# Shaping an antibody against a DUF2019 protein

The target is a DUF2019 domain-containing protein from Bacillales: MELEKIIKNCIESAIEYGVSAYEVVVNSRKTNKLYDKQYKNFKFLKKHPNGVEALFHLLEHPNLYVRYTSAIHLLSVNEKEAKEVILAVASLSESLNFDSYYLLEEWDNGNLKEYYS

The starting antibody Fv, with VH and VL each numbered sequentially: VH: EVQLVQSGAEVKKPGASVKVSCKASGYTFTDLEMHWVRQAPGQGLEWIGGIDLEDGETKYRQKFQGRVTMTADTSTSTVYMELSSLRSEDTAVYYCARDAEDPEYGTRVEGLGVWGQGTLVTVSS VL: DVQVTQSPSSLSASVGDRVTITCRSSQSVLKFLKFNGLSWYLHKPGKAPQLLIYEISNRASGVPDRFSGSGSGTDFTLTISSLQPEDFATYYCMQDDTEPSTFGQGTKVEIK

Here is the predicted structure of the unmutated complex.
Amino acid sequence: MELEKIIKNCIESAIEYGVSAYEVVVNSRKTNKLYDKQYKNFKFLKKHPNGVEALFHLLEHPNLYVRYTSAIHLLSVNEKEAKEVILAVASLSESLNFDSYYLLEEWDNGNLKEYYS
Amino acid sequence: EVQLVQSGAEVKKPGASVKVSCKASGYTFTDLEMHWVRQAPGQGLEWIGGIDLEDGETKYRQKFQGRVTMTADTSTSTVYMELSSLRSEDTAVYYCARDAEDPEYGTRVEGLGVWGQGTLVTVSS
Amino acid sequence: DVQVTQSPSSLSASVGDRVTITCRSSQSVLKFLKFNGLSWYLHKPGKAPQLLIYEISNRASGVPDRFSGSGSGTDFTLTISSLQPEDFATYYCMQDDTEPSTFGQGTKVEIK
């Protein structure tokens, strides 16, 4: 699969997940399926020879869910830059604010093992 | 009223196939996944697989991969599970089960909230 | 596959007793940024299973408040605060955070 298509899949799935996860009334089943879809896409991108470079580029994407998701997958690569993006997104979005601080606490405690690779 | 009504009991010989139906009513058929679970005599519950009714995607437990096919007919709101190359250890009660809904908001949640009455499939020589 | 193990395999209790059933997953059921898919079911002979608890601790529609769920990580608990005659059954936990979905082996609760 071409790198451009992999990136498009990451962008689309991050947006779908973000919209579903932060609705006022959340559909847990739908949101979990969308989580799995974005997680698989981003892991696939990260394994590509040029994938980490693409992830760093996505930190500047206009959509905040794309920036947020990309930063999460970059915590294991460049913790400082990833944290800066996560906190910036948190300051721009009340809906992401609560989750961003929990996320960073869980990362600091070593509880996000699925994101270490 | 949400209901899942399954087809009747079947008796089959080893090597045959069985197709069990599960007719849904009382909700929008394509909004939720349908799962199949079985219980062999003296055993616990075993998940077989599921079908996403929005896009038709199926997922099967590995031990059934190649022997099970799950399909749906949206015009009749019916899901089917076909199990081929039957063995005596496939003797079980087979259940269809639909995703649960949050009792307050009616949104989809994790869990198997509505179950069919079960279909006994007996495989004997 | 994620292995899910219930304890005890069976128990006998009197009406009014507090009953606790545990479920241990071989891998963490909790994934960050997902809703947890650990659920509990009641199953009586000749009847379909009945959902009691979904997403660790939420009671399904019509389930009495004597049923409660708790836990995190790999360890989960179903509690019946005051056992009633209608509660004799086999209880199952199920995880569906990691494919394939897997059930515990069951806990048979018998009323003395």

Every structure here, and every gain, loss or tie in binding, is computed rather than measured.

## The VH CDR3 loop

The first variant swaps R to Q at position 108 and E to Q at position 110 of VH. Both original residues touch target R29, VH E110 through a salt bridge. Introducing the pair raises predicted affinity, and this variant becomes the template, the design that later swaps build on.

Both glutamines lie against target R29 and hydrogen bond with target S28. Removing a positive charge beside R29 may outweigh the lost salt bridge, though neither swap is tested alone.

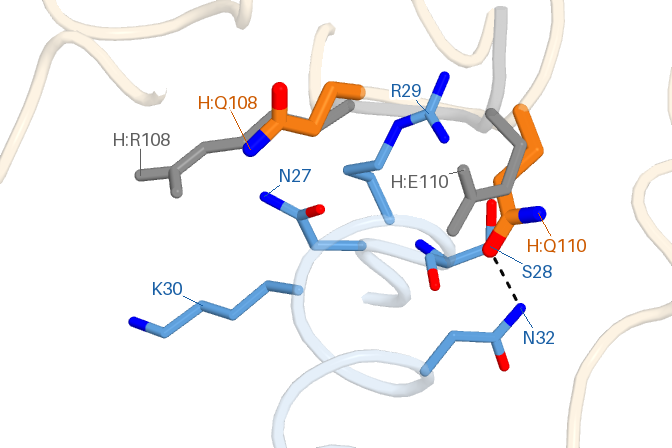
VH R108Q and E110Q near target S28, R29 and N32, with old side chains gray, new ones orange and target residues blue. The close-ups each come from a single predicted structure, whose polar contacts are dashed; some don't hold up in repeat predictions, and the text doesn't count them.

## The VL loops

Next come F to P at position 32 and L to G at position 33 of VL. The phenylalanine touches target Y102 and E106, the leucine target Y35 and L103. This variant is predicted to engage the target far more strongly and becomes the new template.

VL P32 nestles among target Y102, L103, L112 and Y115 and makes a backbone hydrogen bond to target Y35. VL G33 keeps the backbone bond to target Y17. A rigid proline beside a flexible glycine plausibly lets the loop fit more closely.

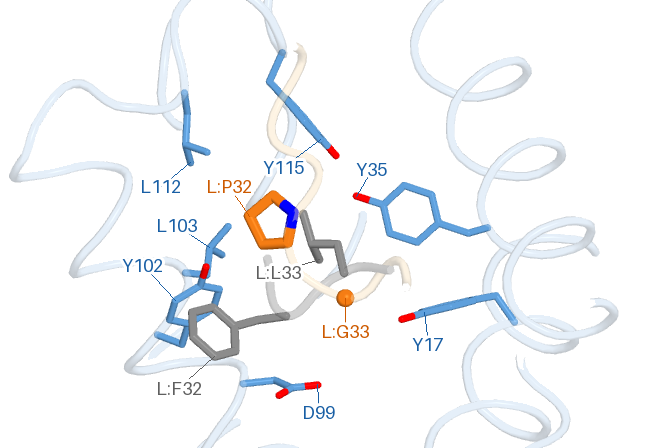
VL F32P and L33G among target Y17, Y35, Y102 and Y115.

Two more VL swaps follow: L to R at position 30, which touches target E106 and L112, and F to M at position 35, which covers target V26, S28, T31 and N32. Predicted binding is lower, so the template stays. The arginine hydrogen bonds to target Y102, but the methionine covers less surface, suggesting that it fills the ring's space poorly.

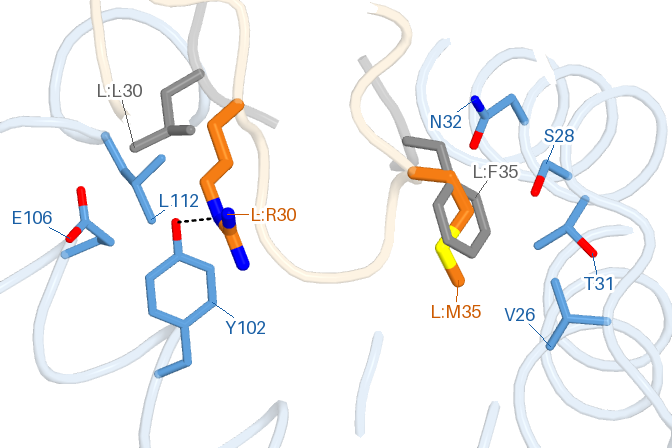
VL L30R and F35M with target V26, T31, Y102 and E106.

Also in VL, S to R at position 28 replaces a residue that grazes target E114, and E to V at position 55 replaces a hydrogen bond partner of target S28. Introducing them lowers predicted affinity. The arginine gains a salt bridge to target E106, but the valine makes no lasting contact, and its missing hydrogen bond may be the cost.

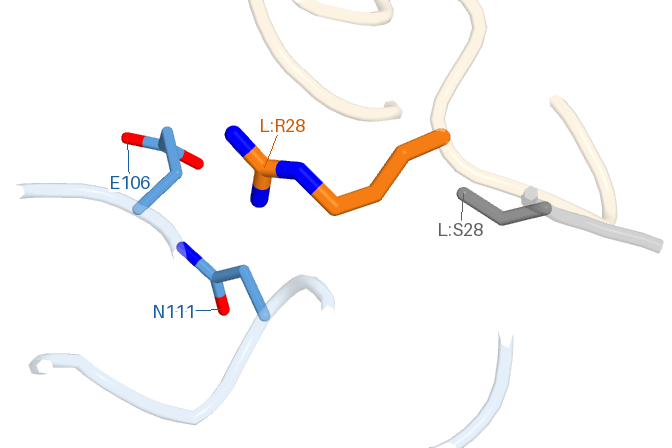
VL S28R beside target E106 and N111.

## Around the target's V25 to N27 loop and nearby helices

The next variant pairs T to L at VH position 107 with P to F at VL position 32. The threonine hydrogen bonds to the backbone of target V26, while the proline sits among the target's tyrosines and leucines. In the prediction, it engages the target far less strongly than the template. The leucine touches target V25 to N27 and the phenylalanine target D99, Y102 and L103, but neither keeps its predecessor's hydrogen bond, a likely penalty.

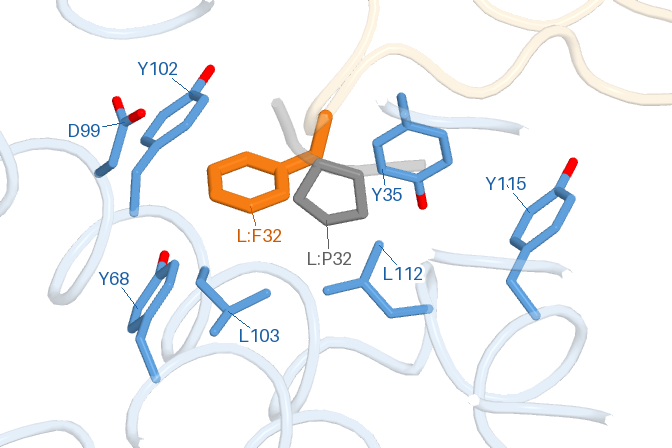
VL P32F near target Y35, D99, Y102 and L103.

Q to L at VH position 108 comes with G to I at VL position 33. The glutamine rests against target N27 and R29, and the glycine bonds to target Y17. Modelled binding is far lower. The leucine loses target R29, and the isoleucine trades the Y17 bond for contact with target N32 and Y35. A branched residue may resist the backbone shape that glycine allows.

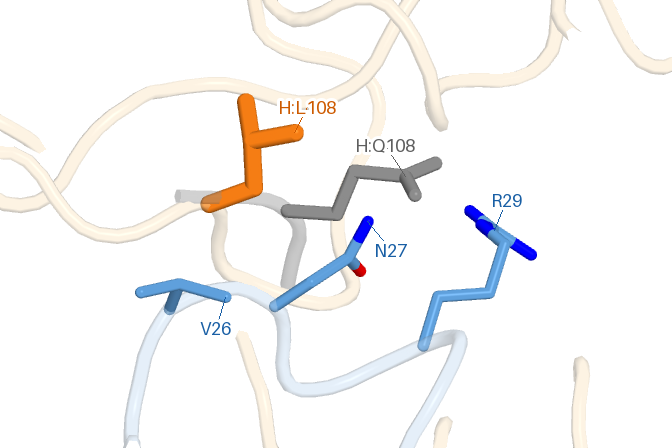
VH Q108L beside target V26, N27 and R29.

T to A at VH position 107 accompanies K to N at VL position 34. The threonine contacts target V26 and N27, while the lysine lies along target N32 and Y35 and pairs with target D36. Introducing both sharply lowers predicted affinity. The alanine only brushes the target and the asparagine has no stable contact, so both may be too short.

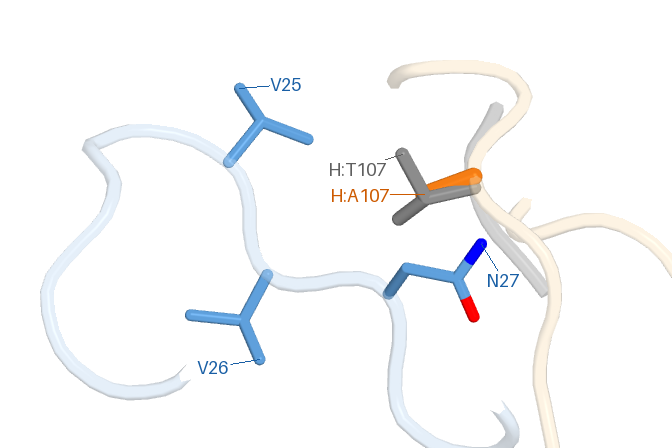
VH T107A beside target V25, V26 and N27.

In VL, E to Y at position 55 and D to Q at position 96 remove acids that meet target S28 and R29, respectively. This variant is expected to bind about as strongly as the template, which is kept. The tyrosine preserves the hydrogen bond to target S28. The glutamine loses the salt bridge, perhaps tolerably because other acids still flank target R29.

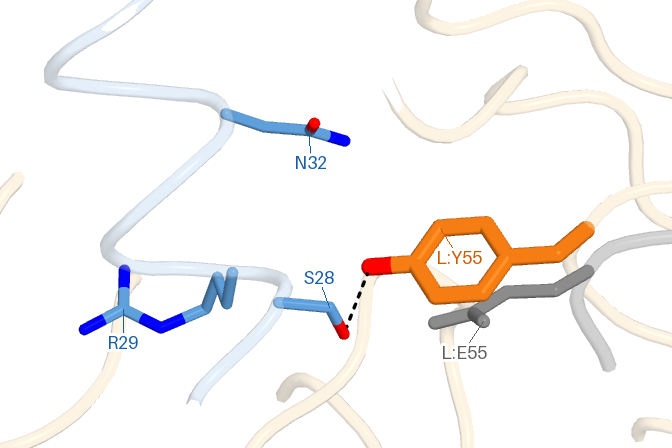
VL E55Y near target S28, R29 and N32.

Next are T to W at VH position 107, the partner of target V26, and K to F at VL position 31, which reaches target Y35, D36, Y39 and Y115. Computed binding is far lower. The tryptophan leans on target V25 and V26 without the threonine's hydrogen bond, and the phenylalanine retains only target Y115. Bulk seems a poor substitute for the original contacts.

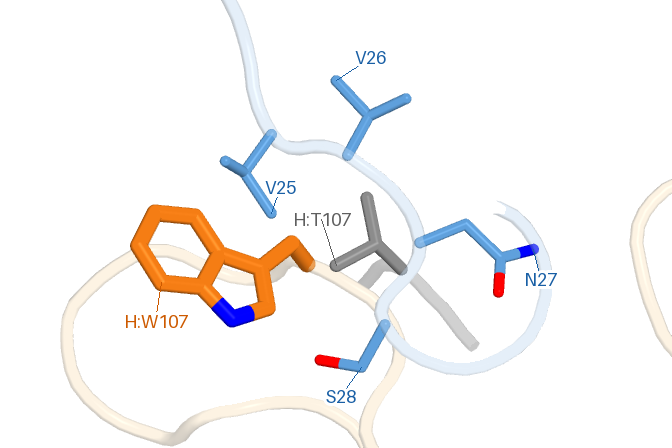
VH T107W beside target V25 through S28.

## VL CDR1 and the VH contacts

Within VL, P to F at position 32 returns with F to L at position 35. The proline contacts target Y35 and the cluster around L103, and the old phenylalanine spans target V26, S28, T31 and N32. These swaps greatly lower predicted affinity. The new ring finds plenty of neighbours, including target Y116, but lacks the backbone bond to target Y35. The leucine loses target V26, S28 and the bond to N32. Either loss could matter.

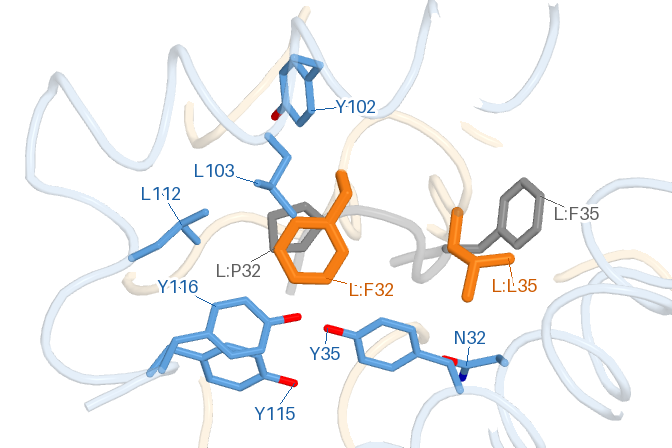
VL P32F and F35L with target N32, Y35, L103 and Y116.

Q to I at VH position 108 joins P to G at VL position 32, changing residues that touch target N27 and R29 and the target's L103 cluster, respectively. The modelled variant engages the target less strongly than the template. The isoleucine lets go of target R29, and the glycine hardly reaches the cluster, probably leaving it underfilled.

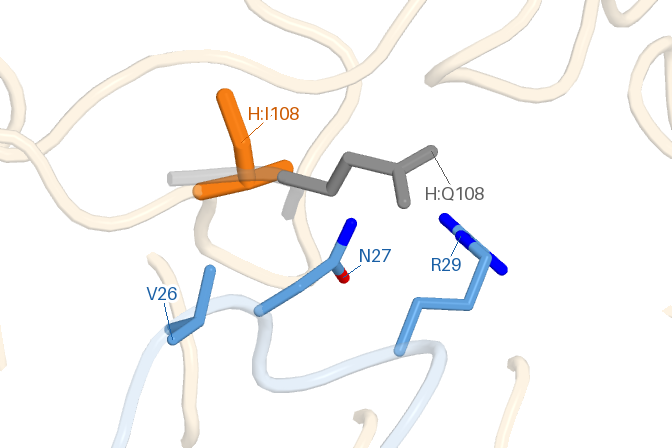
VH Q108I near target V26, N27 and R29.

E to D at VH position 33 shortens an acid that bridges target R29 and K33, while V to Y at VL position 29 enlarges a residue touching target E114. Predicted binding is about steady, and the template stays. The aspartate holds only target K33 and the tyrosine finds no lasting partner, suggesting that the lost contacts contribute little.

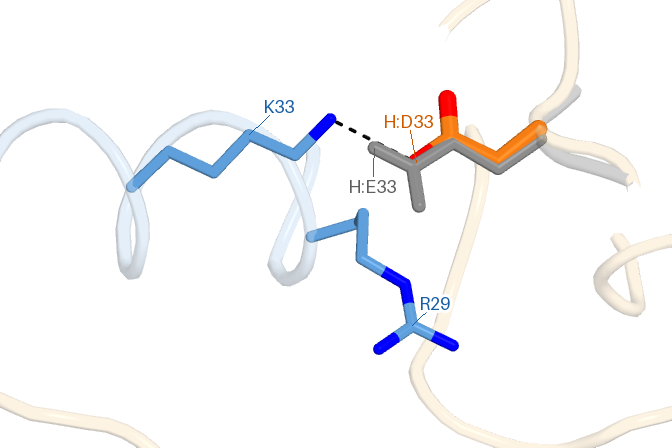
VH E33D with target R29 and K33.

Another VL variant has P to N at position 32 and F to Y at position 35, altering residues that face the target's L103 cluster and its V26 to N32 stretch. Introducing them sharply lowers expected affinity, and the binder shifts on the target. The asparagine touches only target Y35, and the tyrosine loses the backbone bond to target N32. Added polarity may suit these snug sites badly.

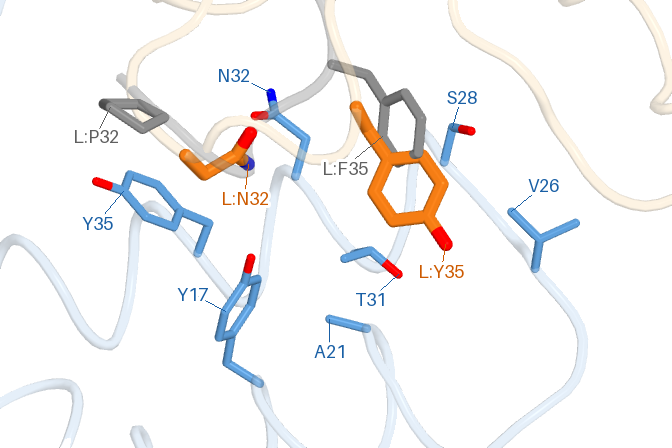
VL P32N and F35Y near target V26, T31, N32 and Y35.

E to D at VH position 33, the partner of target R29 and K33, now comes with P to L at VL position 32, in the target's L103 cluster. Modelled binding is lower. The aspartate again keeps target K33, while the leucine touches target Y102, L103 and E106 but misses Y35, L112 and Y115. Since the aspartate is tolerated in the earlier pairing, losing the proline is the likelier cause.

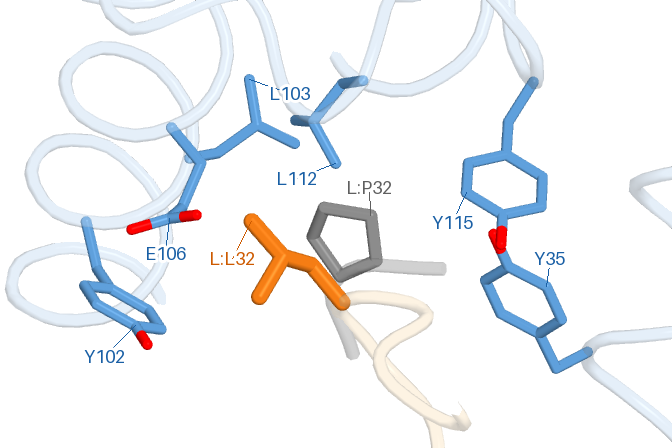
VL P32L among target Y35, Y102, L103 and E106.

## Around target V25, R29 and D36

In VH, K to A at position 59 changes a residue with no stable target contact, and Y to F at position 105 changes one resting on target V25. This variant is predicted to engage the target about as strongly as the template and is not adopted. The alanine stays out of contact and the ring still meets target V25, so the hydroxyl looks dispensable.

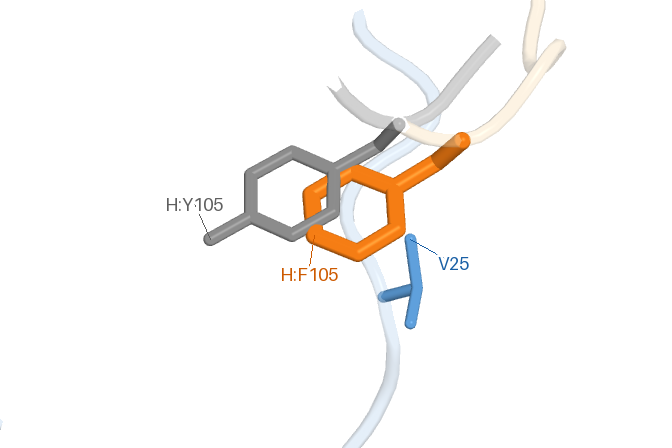
VH Y105F against target V25.

D to G at VH position 99 removes a salt bridge partner of target R29, and K to T at VL position 31 shortens a residue touching target Y35, D36, Y39 and Y115. Computed binding is roughly steady, leaving the template in place. The glycine makes no lasting contact, but the threonine retains target Y35 and Y115, which may matter more than the lost salt bridges.

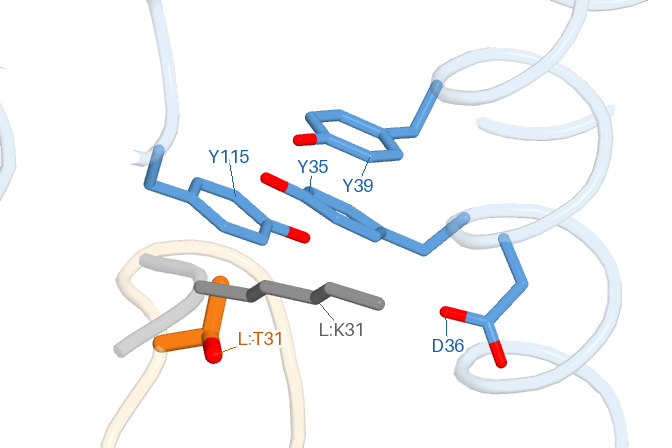
VL K31T with target Y35, D36, Y39 and Y115.

## The whole interface

The best design is the second variant, carrying VH Q108 and Q110 with VL P32 and G33. It is predicted to bind far better than the start, with a confidently modelled interface.

Its sequence is: VH: EVQLVQSGAEVKKPGASVKVSCKASGYTFTDLEMHWVRQAPGQGLEWIGGIDLEDGETKYRQKFQGRVTMTADTSTSTVYMELSSLRSEDTAVYYCARDAEDPEYGTQVQGLGVWGQGTLVTVSS VL: DVQVTQSPSSLSASVGDRVTITCRSSQSVLKPGKFNGLSWYLHKPGKAPQLLIYEISNRASGVPDRFSGSGSGTDFTLTISSLQPEDFATYYCMQDDTEPSTFGQGTKVEIK

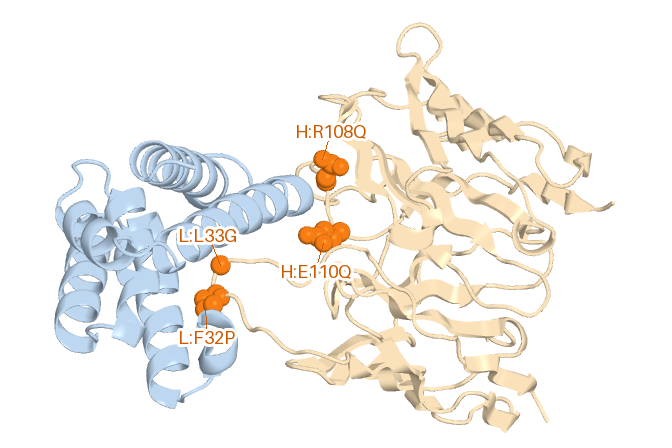
The final complex, with the target pale blue, the binder pale orange and side chains changed from the start as orange spheres.

The predictions favor a closely fitted VL CDR1: proline at 32 in the target's tyrosine and leucine cluster, glycine at 33 beside target Y17, lysine at 34 reaching target D36, and phenylalanine at 35 over target V26 and T31. In VH, they favor threonine at 107 bonding to the backbone of target V26, and neutral glutamines at 108 and 110 beside target R29. VL position 55 appears to need a hydrogen bond to target S28 more than a charge. Because the swaps come in pairs, each preference is an inference.

Individual salt bridges to target R29 look expendable, as does the one from VL K31 to target D36. The changes to avoid, by these predictions, are replacing the VL proline, glycine or phenylalanine, and trading the polar side chains at VH 107 and 108 for hydrophobic ones.